# Designing a nanobody against a Kribbella DUF3168 protein

The target is a DUF3168 domain-containing protein from Kribbella.

Target sequence: MALSATRTAIAAALSAVDGVTGYVARPTVWGSGDAVVFLDRLEKVEGVITQATWRIVLLLSGDEGVAIDQLDTLFDPIIEATRSEIFIDSASPELIPSEGGPMTAIVFLARSE

Starting nanobody, numbered sequentially along the chain: EVQLVESGGGLVQAGGSLRLSCAASGRTDSIYYMGWFRQAPGKERTFVARIRWDDGSTYYADSVKGRFTISRDNAKNTVYLQMNSLKPEDTAIYYCAAVVRINDGRFQNYWGQGTQVTVSS

Co-folded model of the target and the binder:
């Protein structure tokens, strides 16, 4: 099992997408287009296989309309860029606290095999 | 802090071949991926192929599998794209890209200026 190597590969793959910068650790300044890769959980599947679930938090602009426009542009490229490493199960909006108030993020939940 | 210079583009007939090259310079010791994207007129830039710098593993878009081959020369910090069985829909500006590991756990993508590939029917 190579969790650190997988997280690194996901972050690097995210950075191949125009407008996205991938991180393996939360940056000091988290701005629009920054995507941080977190391990969500480890679980046994059918008692034999350990499966890792990843939480990718992509910060978008604070304006909801602009954030949806960004997602329209970024969703398919992100799926394509990362599919060699993970299978993305869902994408959900969340508000992330920041010094200037909440910012819109998209949280992708994904599995690695 | 990484500079990329593409070469090898041009005009070719359908069914023909071209080989693109991209030389990287600057802070090249932290390159994680190198690869190729392309942009057809009026369309967004799309992924073509990439190679992981440390182990040479490759990944291709479905539209180019079996026709294009990405390879590298570590000594020259150069990536190549061999394009065979070219089709008119391969017409695009081809961009070299490098994904570099930066301090603080960040990965940054750098782009070349692009090289035009035109495939005539």
């Amino acid at each position: 099992m190579a969790l650190s190597a997988t997280r690194t590969a996901i972050a690097a793959a995210l950075s191949a997408v125009d407008g996205v910068t991938g991180y393996v650790a939360r940056p000091t300044v988290w701005g629009s287009g920054d995507a941080v890769v977190f391990l969500d959980r480890l679980e046994k599947v059918e008692g034999v296989i350990t499966q890792a679930t990843w939480r990718i938090v992509l910060l978008l602009s604070g304006d909801e309309g602009v954030a949806i426009d960004q997602l329209d542009t970024l969703f398919d490229p992100i799926i394509e860029a990362t599919r060699s490493e993970i299978f993305i199960d869902s994408a959900s909006p969340e508000l992330i606290p920041s010094e200037g108030g909440p910012m819109t993020a998209i949280v992708f939940l994904a599995r690695s095999e | 802090e990484v500079q990329l210079v593409e070469s090898g583009g041009g005009l070719v007939q359908a069914g023909g071949s071209l080989r693109l090259s991209c030389a990287a310079s600057g802070r090249t010791d932290s390159i994680y991926y190198m690869g190729w994207f392309r942009q057809a007129p009026g369309k967004e830039r799309t992924f073509v192929a990439r190679i992981r710098w440390d182990d040479g593993s490759t990944y291709y878009a479905d539209s180019v599998k079996g026709r294009f081959t990405i390879s590298r020369d570590n000594a020259k910090n150069t990536v190549y794209l061999q394009m065979n069985s070219l089709k008119p829909e391969d017409t695009a500006i081809y961009y070299c890209a490098a994904v570099v590991r930066i301090n603080d756990g960040r990965f940054q993508n750098y782009w070349g200026q692009g090289t035009q590939v035109t495939v005539s029917s």

All structures and outcomes here are computed rather than measured, with each effect resting on a model's assessment of the predicted interface.

## Round 1

Is Tyr32Ser/Tyr33Val an upgrade on the starting nanobody?

Prediction: No, a large downgrade. Both tyrosines lie in CDR1 and rest against a target helix, Tyr32 on Thr8, Ala9 and Ala12, and Tyr33 on Ala12 and Ala13. With the replacements, the model cannot place the binder reliably. Smaller side chains probably leave this alanine-rich surface uncovered, though neither change can be blamed individually.

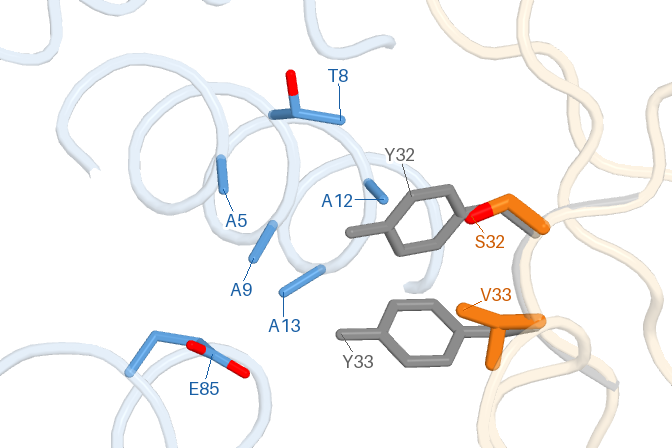
Tyr32Ser/Tyr33Val overlaid on the earlier pose near target Thr8, Ala9, Ala12 and Ala13, with old side chains gray, new ones orange and target residues blue. Throughout, dashed lines are the polar contacts of just the one model drawn; a bond that most other predictions lack is treated as absent in the text.

## Round 2

Relative to the starting design, would Tyr32Leu/Tyr59Trp be expected to raise or lower binding?

Prediction: Lower it sharply. Tyr59, in CDR2, hydrogen-bonds to target Arg83 and leans on Ser84. Tryptophan is bulkier and lacks the hydroxyl, while leucine removes the flat ring at 32. No convincing complex emerges, and either change could be responsible.

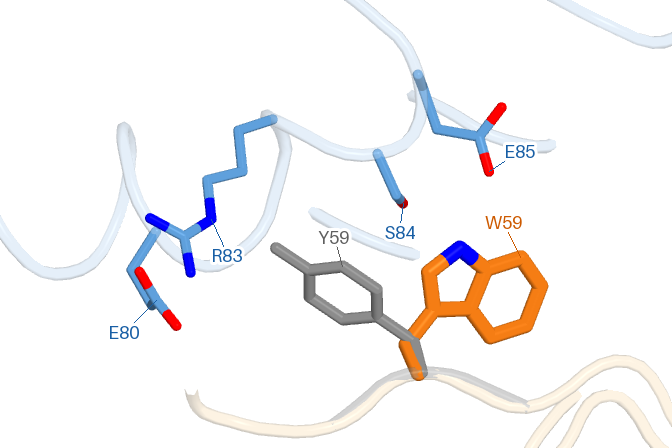
Tyr59Trp superimposed on the earlier pose, beside target Glu80, Arg83 and Ser84.

## Round 3

Which direction does affinity for the target move with Tyr33Phe?

Prediction: Upward. The ring stays against target Ala12, although the Ala13 contact drops out in this model, and binder Asn109 settles against target Ser15 and Ala16. Alanine's methyl group offers a hydroxyl no partner, so a purely nonpolar ring may suit this spot better. This variant becomes the current lead.

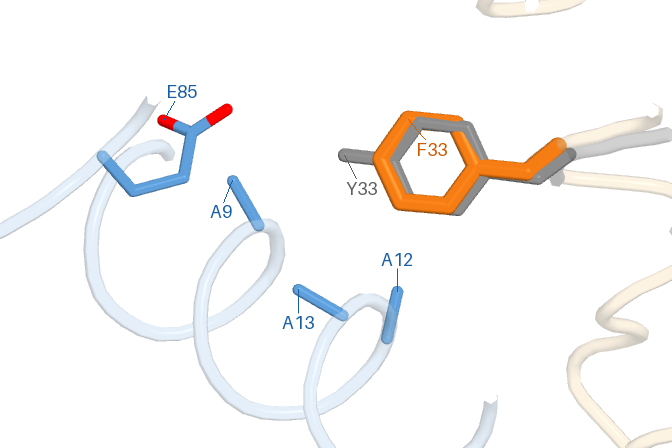
Tyr33Phe with target Ala9, Ala12 and Ala13.

## Round 4

What does Arg106Met do to the binding of the current lead?

Prediction: It impairs binding. In CDR3, methionine lies against the same target strand residues as arginine, Thr21 and Tyr23, but binder Asn109 loses its new packing with Ser15 and Ala16. The positive charge may matter, or the loop may shift; the contacts at 106 alone do not explain the drop.

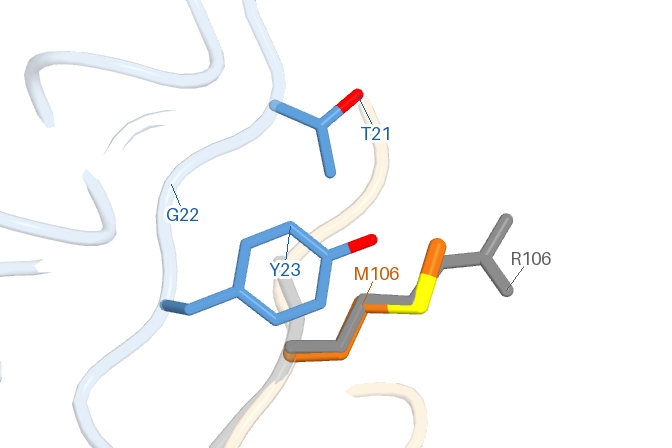
Arg106Met alongside target Thr21, Gly22 and Tyr23.

## Round 5

Does Tyr59Ser favour binding or disfavour it?

Prediction: It strongly disfavours it. In the current lead, Tyr59 rests on target Ser84, whereas the serine variant has no dependable docked position. Serine keeps a hydroxyl but loses the ring, which suggests that reach and contact area matter here.

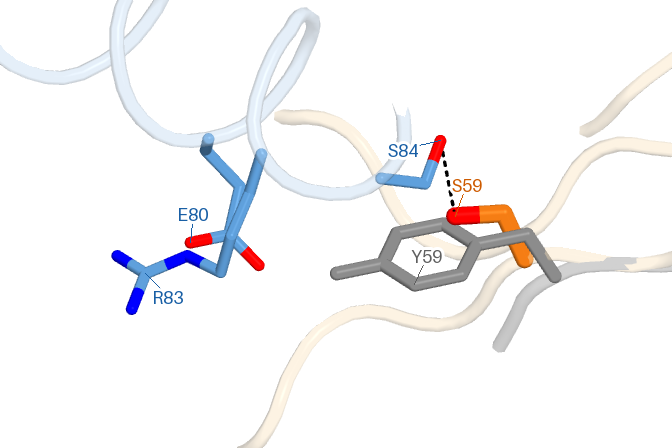
Tyr59Ser near target Glu80, Arg83 and Ser84.

## Round 6

Is the interaction with the target likely to be reinforced by Tyr32His/Phe33Leu?

Prediction: No, it is likely to be badly undermined. The CDR1 rings cover target Thr8, Ala9 and Ala12, and the model finds no clear arrangement once they are replaced. Histidine is smaller and more polar than tyrosine, and leucine lacks a flat face, so both may fit this helix poorly.

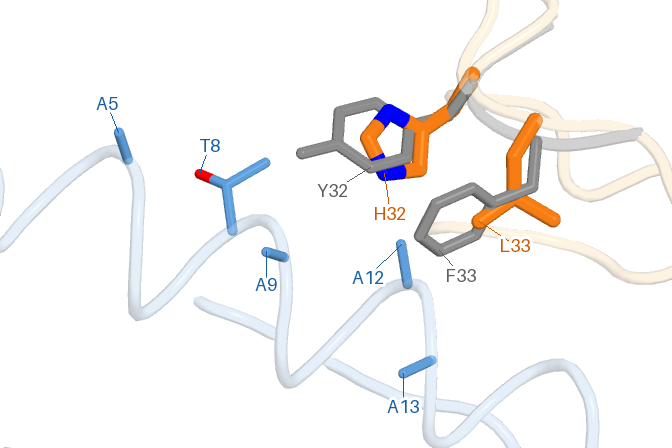
Tyr32His/Phe33Leu laid onto the earlier pose, with target Thr8, Ala9, Ala12 and Ala13.

## Round 7

Is Arg106Tyr an upgrade?

Prediction: No, a major downgrade. Arginine's flexible chain lies along target Thr21 and Tyr23; with tyrosine, the binder's placement becomes uncertain. A ring might seem a natural partner for Tyr23, but it is stiffer and uncharged, and either property could be the problem.

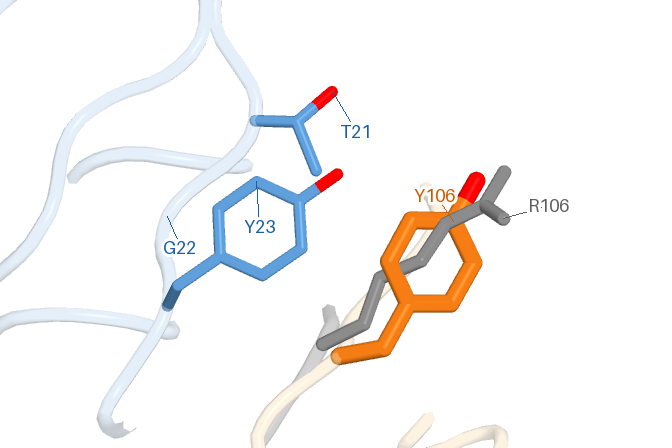
Arg106Tyr next to target Thr21, Gly22 and Tyr23.

## Round 8

Compared with the current lead, should Tyr32Met raise or lower binding?

Prediction: Lower it, most likely by a wide margin. Tyr32's contacts with target Thr8, Ala9 and Ala12 give way to an unresolved binding mode. Because this change comes alone, it points to Tyr32 itself. Hydrophobicity seems insufficient, and the broad, rigid ring is probably what suits this helix.

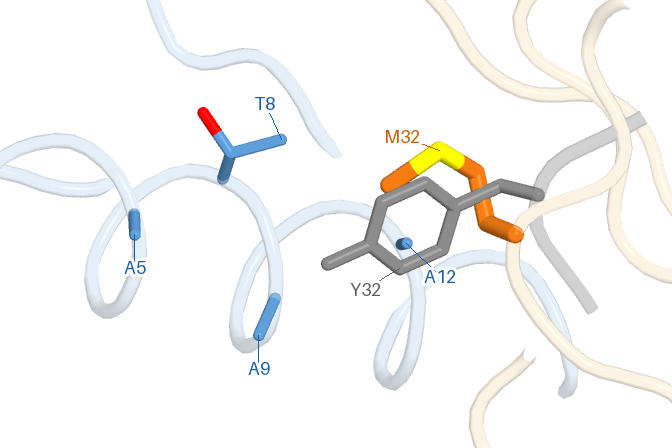
Tyr32Met facing target Ala5, Thr8, Ala9 and Ala12.

## Round 9

Which way does affinity move with Arg50Leu?

Prediction: Steeply downward. Arg50, in CDR2, hydrogen-bonds to the backbone of target Ala81 and to Ser84, on another helix. Leucine is shorter and its side chain cannot donate hydrogen bonds, which plausibly explains why no trustworthy complex is found.

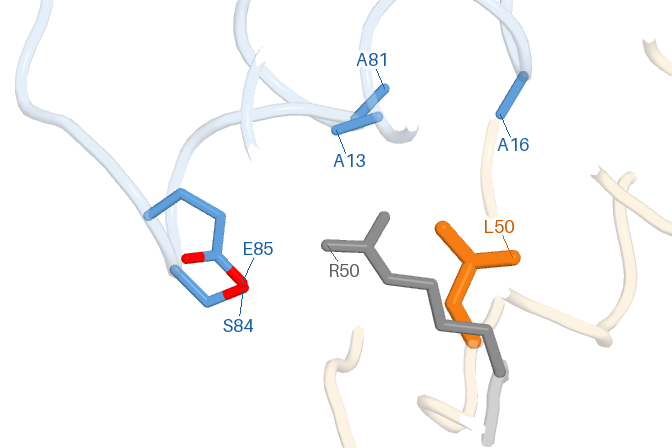
Arg50Leu among target Ala13, Ala16, Ala81 and Ser84.

## Round 10

How does Asn109His affect binding?

Prediction: It impairs binding severely. Asn109, in CDR3, sits against target Ser15 and Ala16 and hydrogen-bonds to their backbone. Histidine can also form hydrogen bonds, yet the model no longer settles on a pose. Its larger ring may be too bulky so close to the helix.

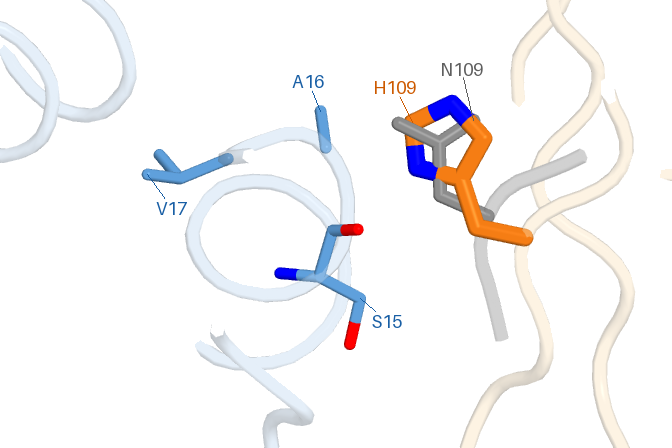
Asn109His beside target Ser15, Ala16 and Val17.

## Round 11

Does Gly105Val/Arg106Lys favour binding or disfavour it?

Prediction: It greatly favours it. In CDR3, Val105 keeps glycine's backbone-to-backbone hydrogen bond with target Val24 and adds side-chain contact with Tyr23, Val24 and Ala25. Lys106 retains the positive charge and the contacts with Thr21 and Tyr23. Meanwhile, binder Asn109 loses its hydrogen bonds and its packing against target Ala16.

The added nonpolar contact is a plausible source of the gain, but the two changes are not tested separately. Both join Phe33 in the current lead.

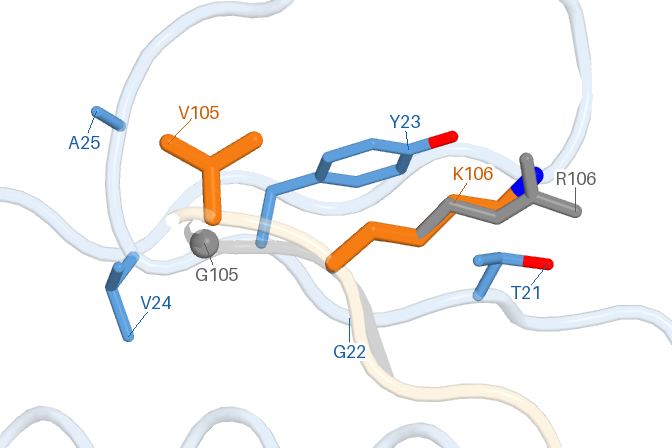
Gly105Val/Arg106Lys along target Thr21 to Ala25.

## Round 12

Is Phe33Met/Tyr59Gln likely to reinforce the interaction?

Prediction: No, it likely undermines it. Met33 touches target Ala12 and Ala13, as Phe33 does in the current lead. Gln59 gives up tyrosine's hydrogen bond and packing with Arg83, stays against Ser84, and hydrogen-bonds to Ser84 and the Glu80 backbone. These new bonds apparently do not make up for exchanging two rigid rings for flexible chains, though each change's share is unknown.

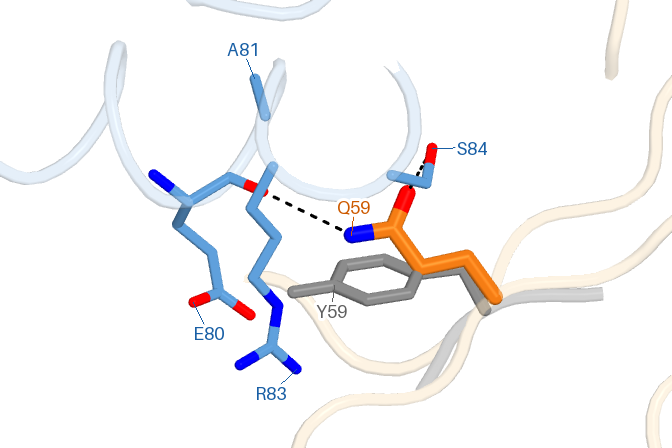
Tyr59Gln with target Glu80, Ala81, Arg83 and Ser84.

## Round 13

Would Phe33Val/Val105Glu be an upgrade?

Prediction: No, a steep downgrade, with no credible docking left. Valine offers less surface than Phe33 to target Ala12 and Ala13. Glutamate brings a charge to where Val105 meets the largely nonpolar Tyr23, Val24 and Ala25. Either mismatch could account for the loss.

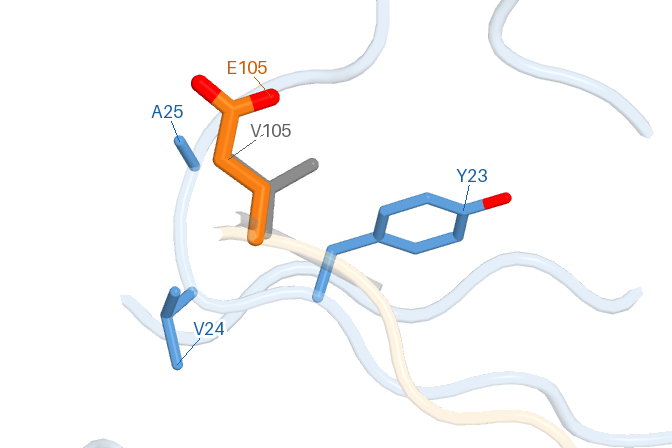
Val105Glu near target Tyr23, Val24 and Ala25.

## Round 14

Relative to the current lead, would Phe107Lys be expected to raise or lower binding?

Prediction: Lower it drastically. Phe107, in CDR3, bridges the target's helix and strand: it nestles against Thr8, Ala11 and Ala12, with backbone hydrogen bonds to Ser15 and Gly22. Lysine could in principle keep those bonds, yet the pose becomes unreliable. Putting a charged chain in place of this nonpolar anchor is the likely cause.

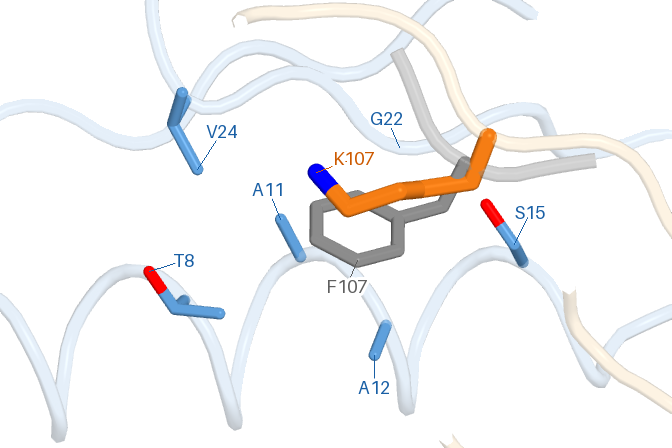
Phe107Lys overlaid on the earlier pose, with target Thr8, Ala11, Ala12, Ser15 and Gly22.

## Round 15

In which direction does Asn109Ala move affinity?

Prediction: Upward. In the current lead, Asn109 only grazes target Ser15 and Ala16. Alanine just brushes Ser15, while binder Phe33 gains contact with Ala16. Trimming a polar group that no longer hydrogen-bonds to the target may let the surfaces settle closer, consistent with the result for the bulkier histidine. Ala109 is carried forward.

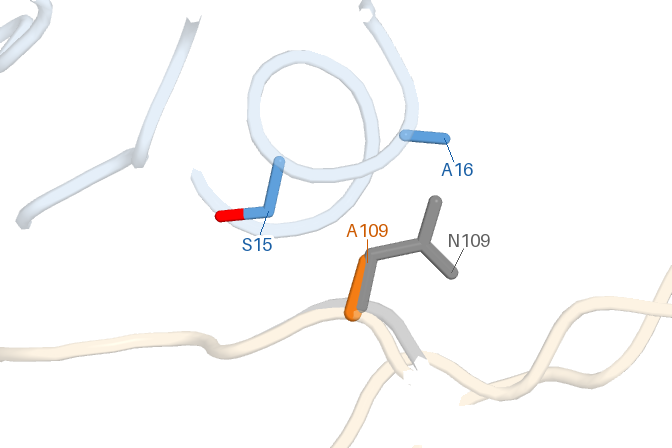
Asn109Ala beside target Ser15 and Ala16.

## Round 16

What does Lys106Pro do to binding?

Prediction: It impairs binding heavily. Lysine lies along target Thr21 and Tyr23, whereas the proline variant cannot be placed with confidence. Proline removes the long charged chain and restricts the backbone, possibly disturbing the hydrogen bonds that neighbouring Val105 and Phe107 make to the target.

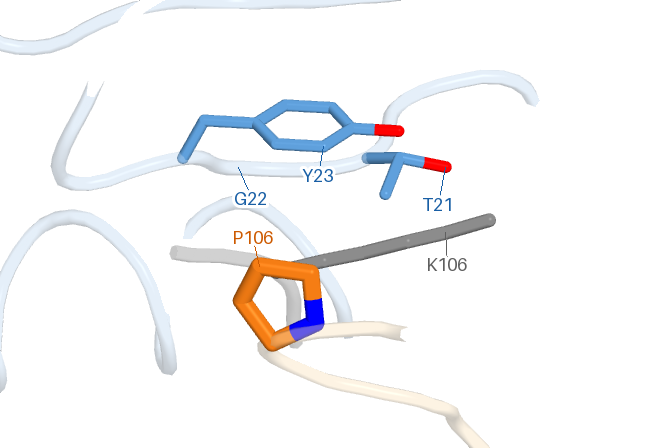
Lys106Pro next to target Thr21, Gly22 and Tyr23.

## Round 17

Does Val105Phe/Lys106Phe favour binding or disfavour it?

Prediction: It markedly disfavours it. Phe105 keeps the backbone hydrogen bond to target Val24 and still touches Ala25, but loses valine's packing with Tyr23 and Val24. Phe106 still meets Thr21 and Tyr23, without lysine's charge. A poorer fit at 105 and the uncharged ring at 106 may both contribute.

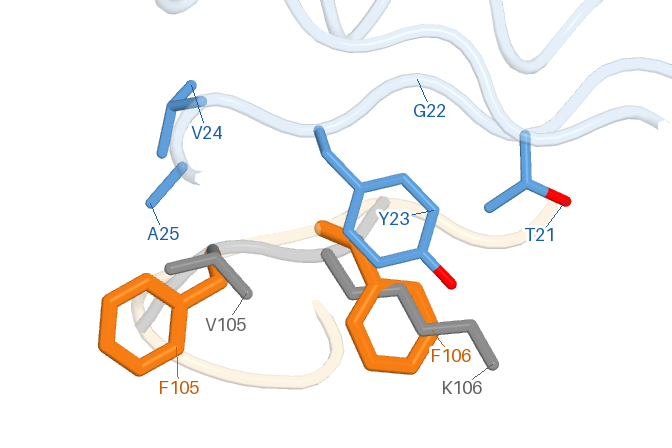
Val105Phe/Lys106Phe along target Thr21 to Ala25.

## What this target wants from a binder

The best design overall carries Tyr33Phe/Gly105Val/Arg106Lys/Asn109Ala. It has a confidently modelled interface and is predicted to bind far better than the starting nanobody.

Final sequence: EVQLVESGGGLVQAGGSLRLSCAASGRTDSIYFMGWFRQAPGKERTFVARIRWDDGSTYYADSVKGRFTISRDNAKNTVYLQMNSLKPEDTAIYYCAAVVRINDVKFQAYWGQGTQVTVSS

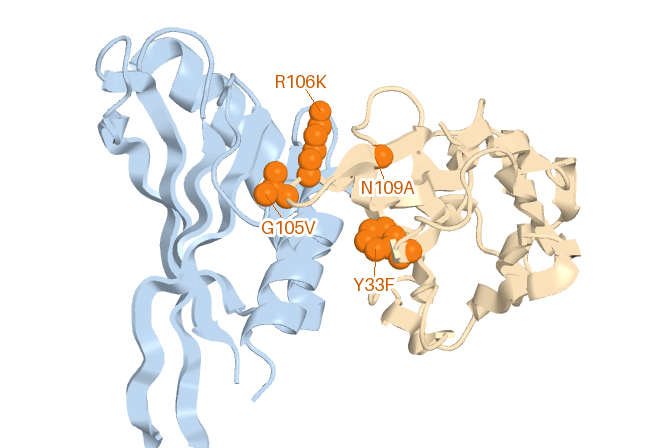
The whole final complex, with the target pale blue, the binder pale orange and side chains that differ from the start as orange spheres.

The predictions favour aromatic rings over the target's alanine-rich helix, from Thr8 to Ala16: binder Tyr32, Phe33 and Phe107. Nearby, position 109 does best with a small side chain.

Along target Thr21 to Ala25, they favour compact, nonpolar valine at binder position 105 paired with flexible, positively charged lysine at 106, while the backbones of 105 and 107 hydrogen-bond to the target.

Around target Ala81 to Ser84, they favour keeping binder Arg50 as a long hydrogen-bond donor and Tyr59 for its ring. The binder's framework also forms modelled salt bridges, Arg45 with target Asp18 and Asp62 with target Arg83, although no round tests their importance.

The predictions argue against replacing the rings at 32, 59 or 107 with small or flexible side chains, removing Arg50's polar tip, adding bulk at 109, or putting methionine, tyrosine or proline at 106. Nonaromatic residues at 33 and glutamate or phenylalanine at 105 also fare poorly, but that evidence comes only from paired changes.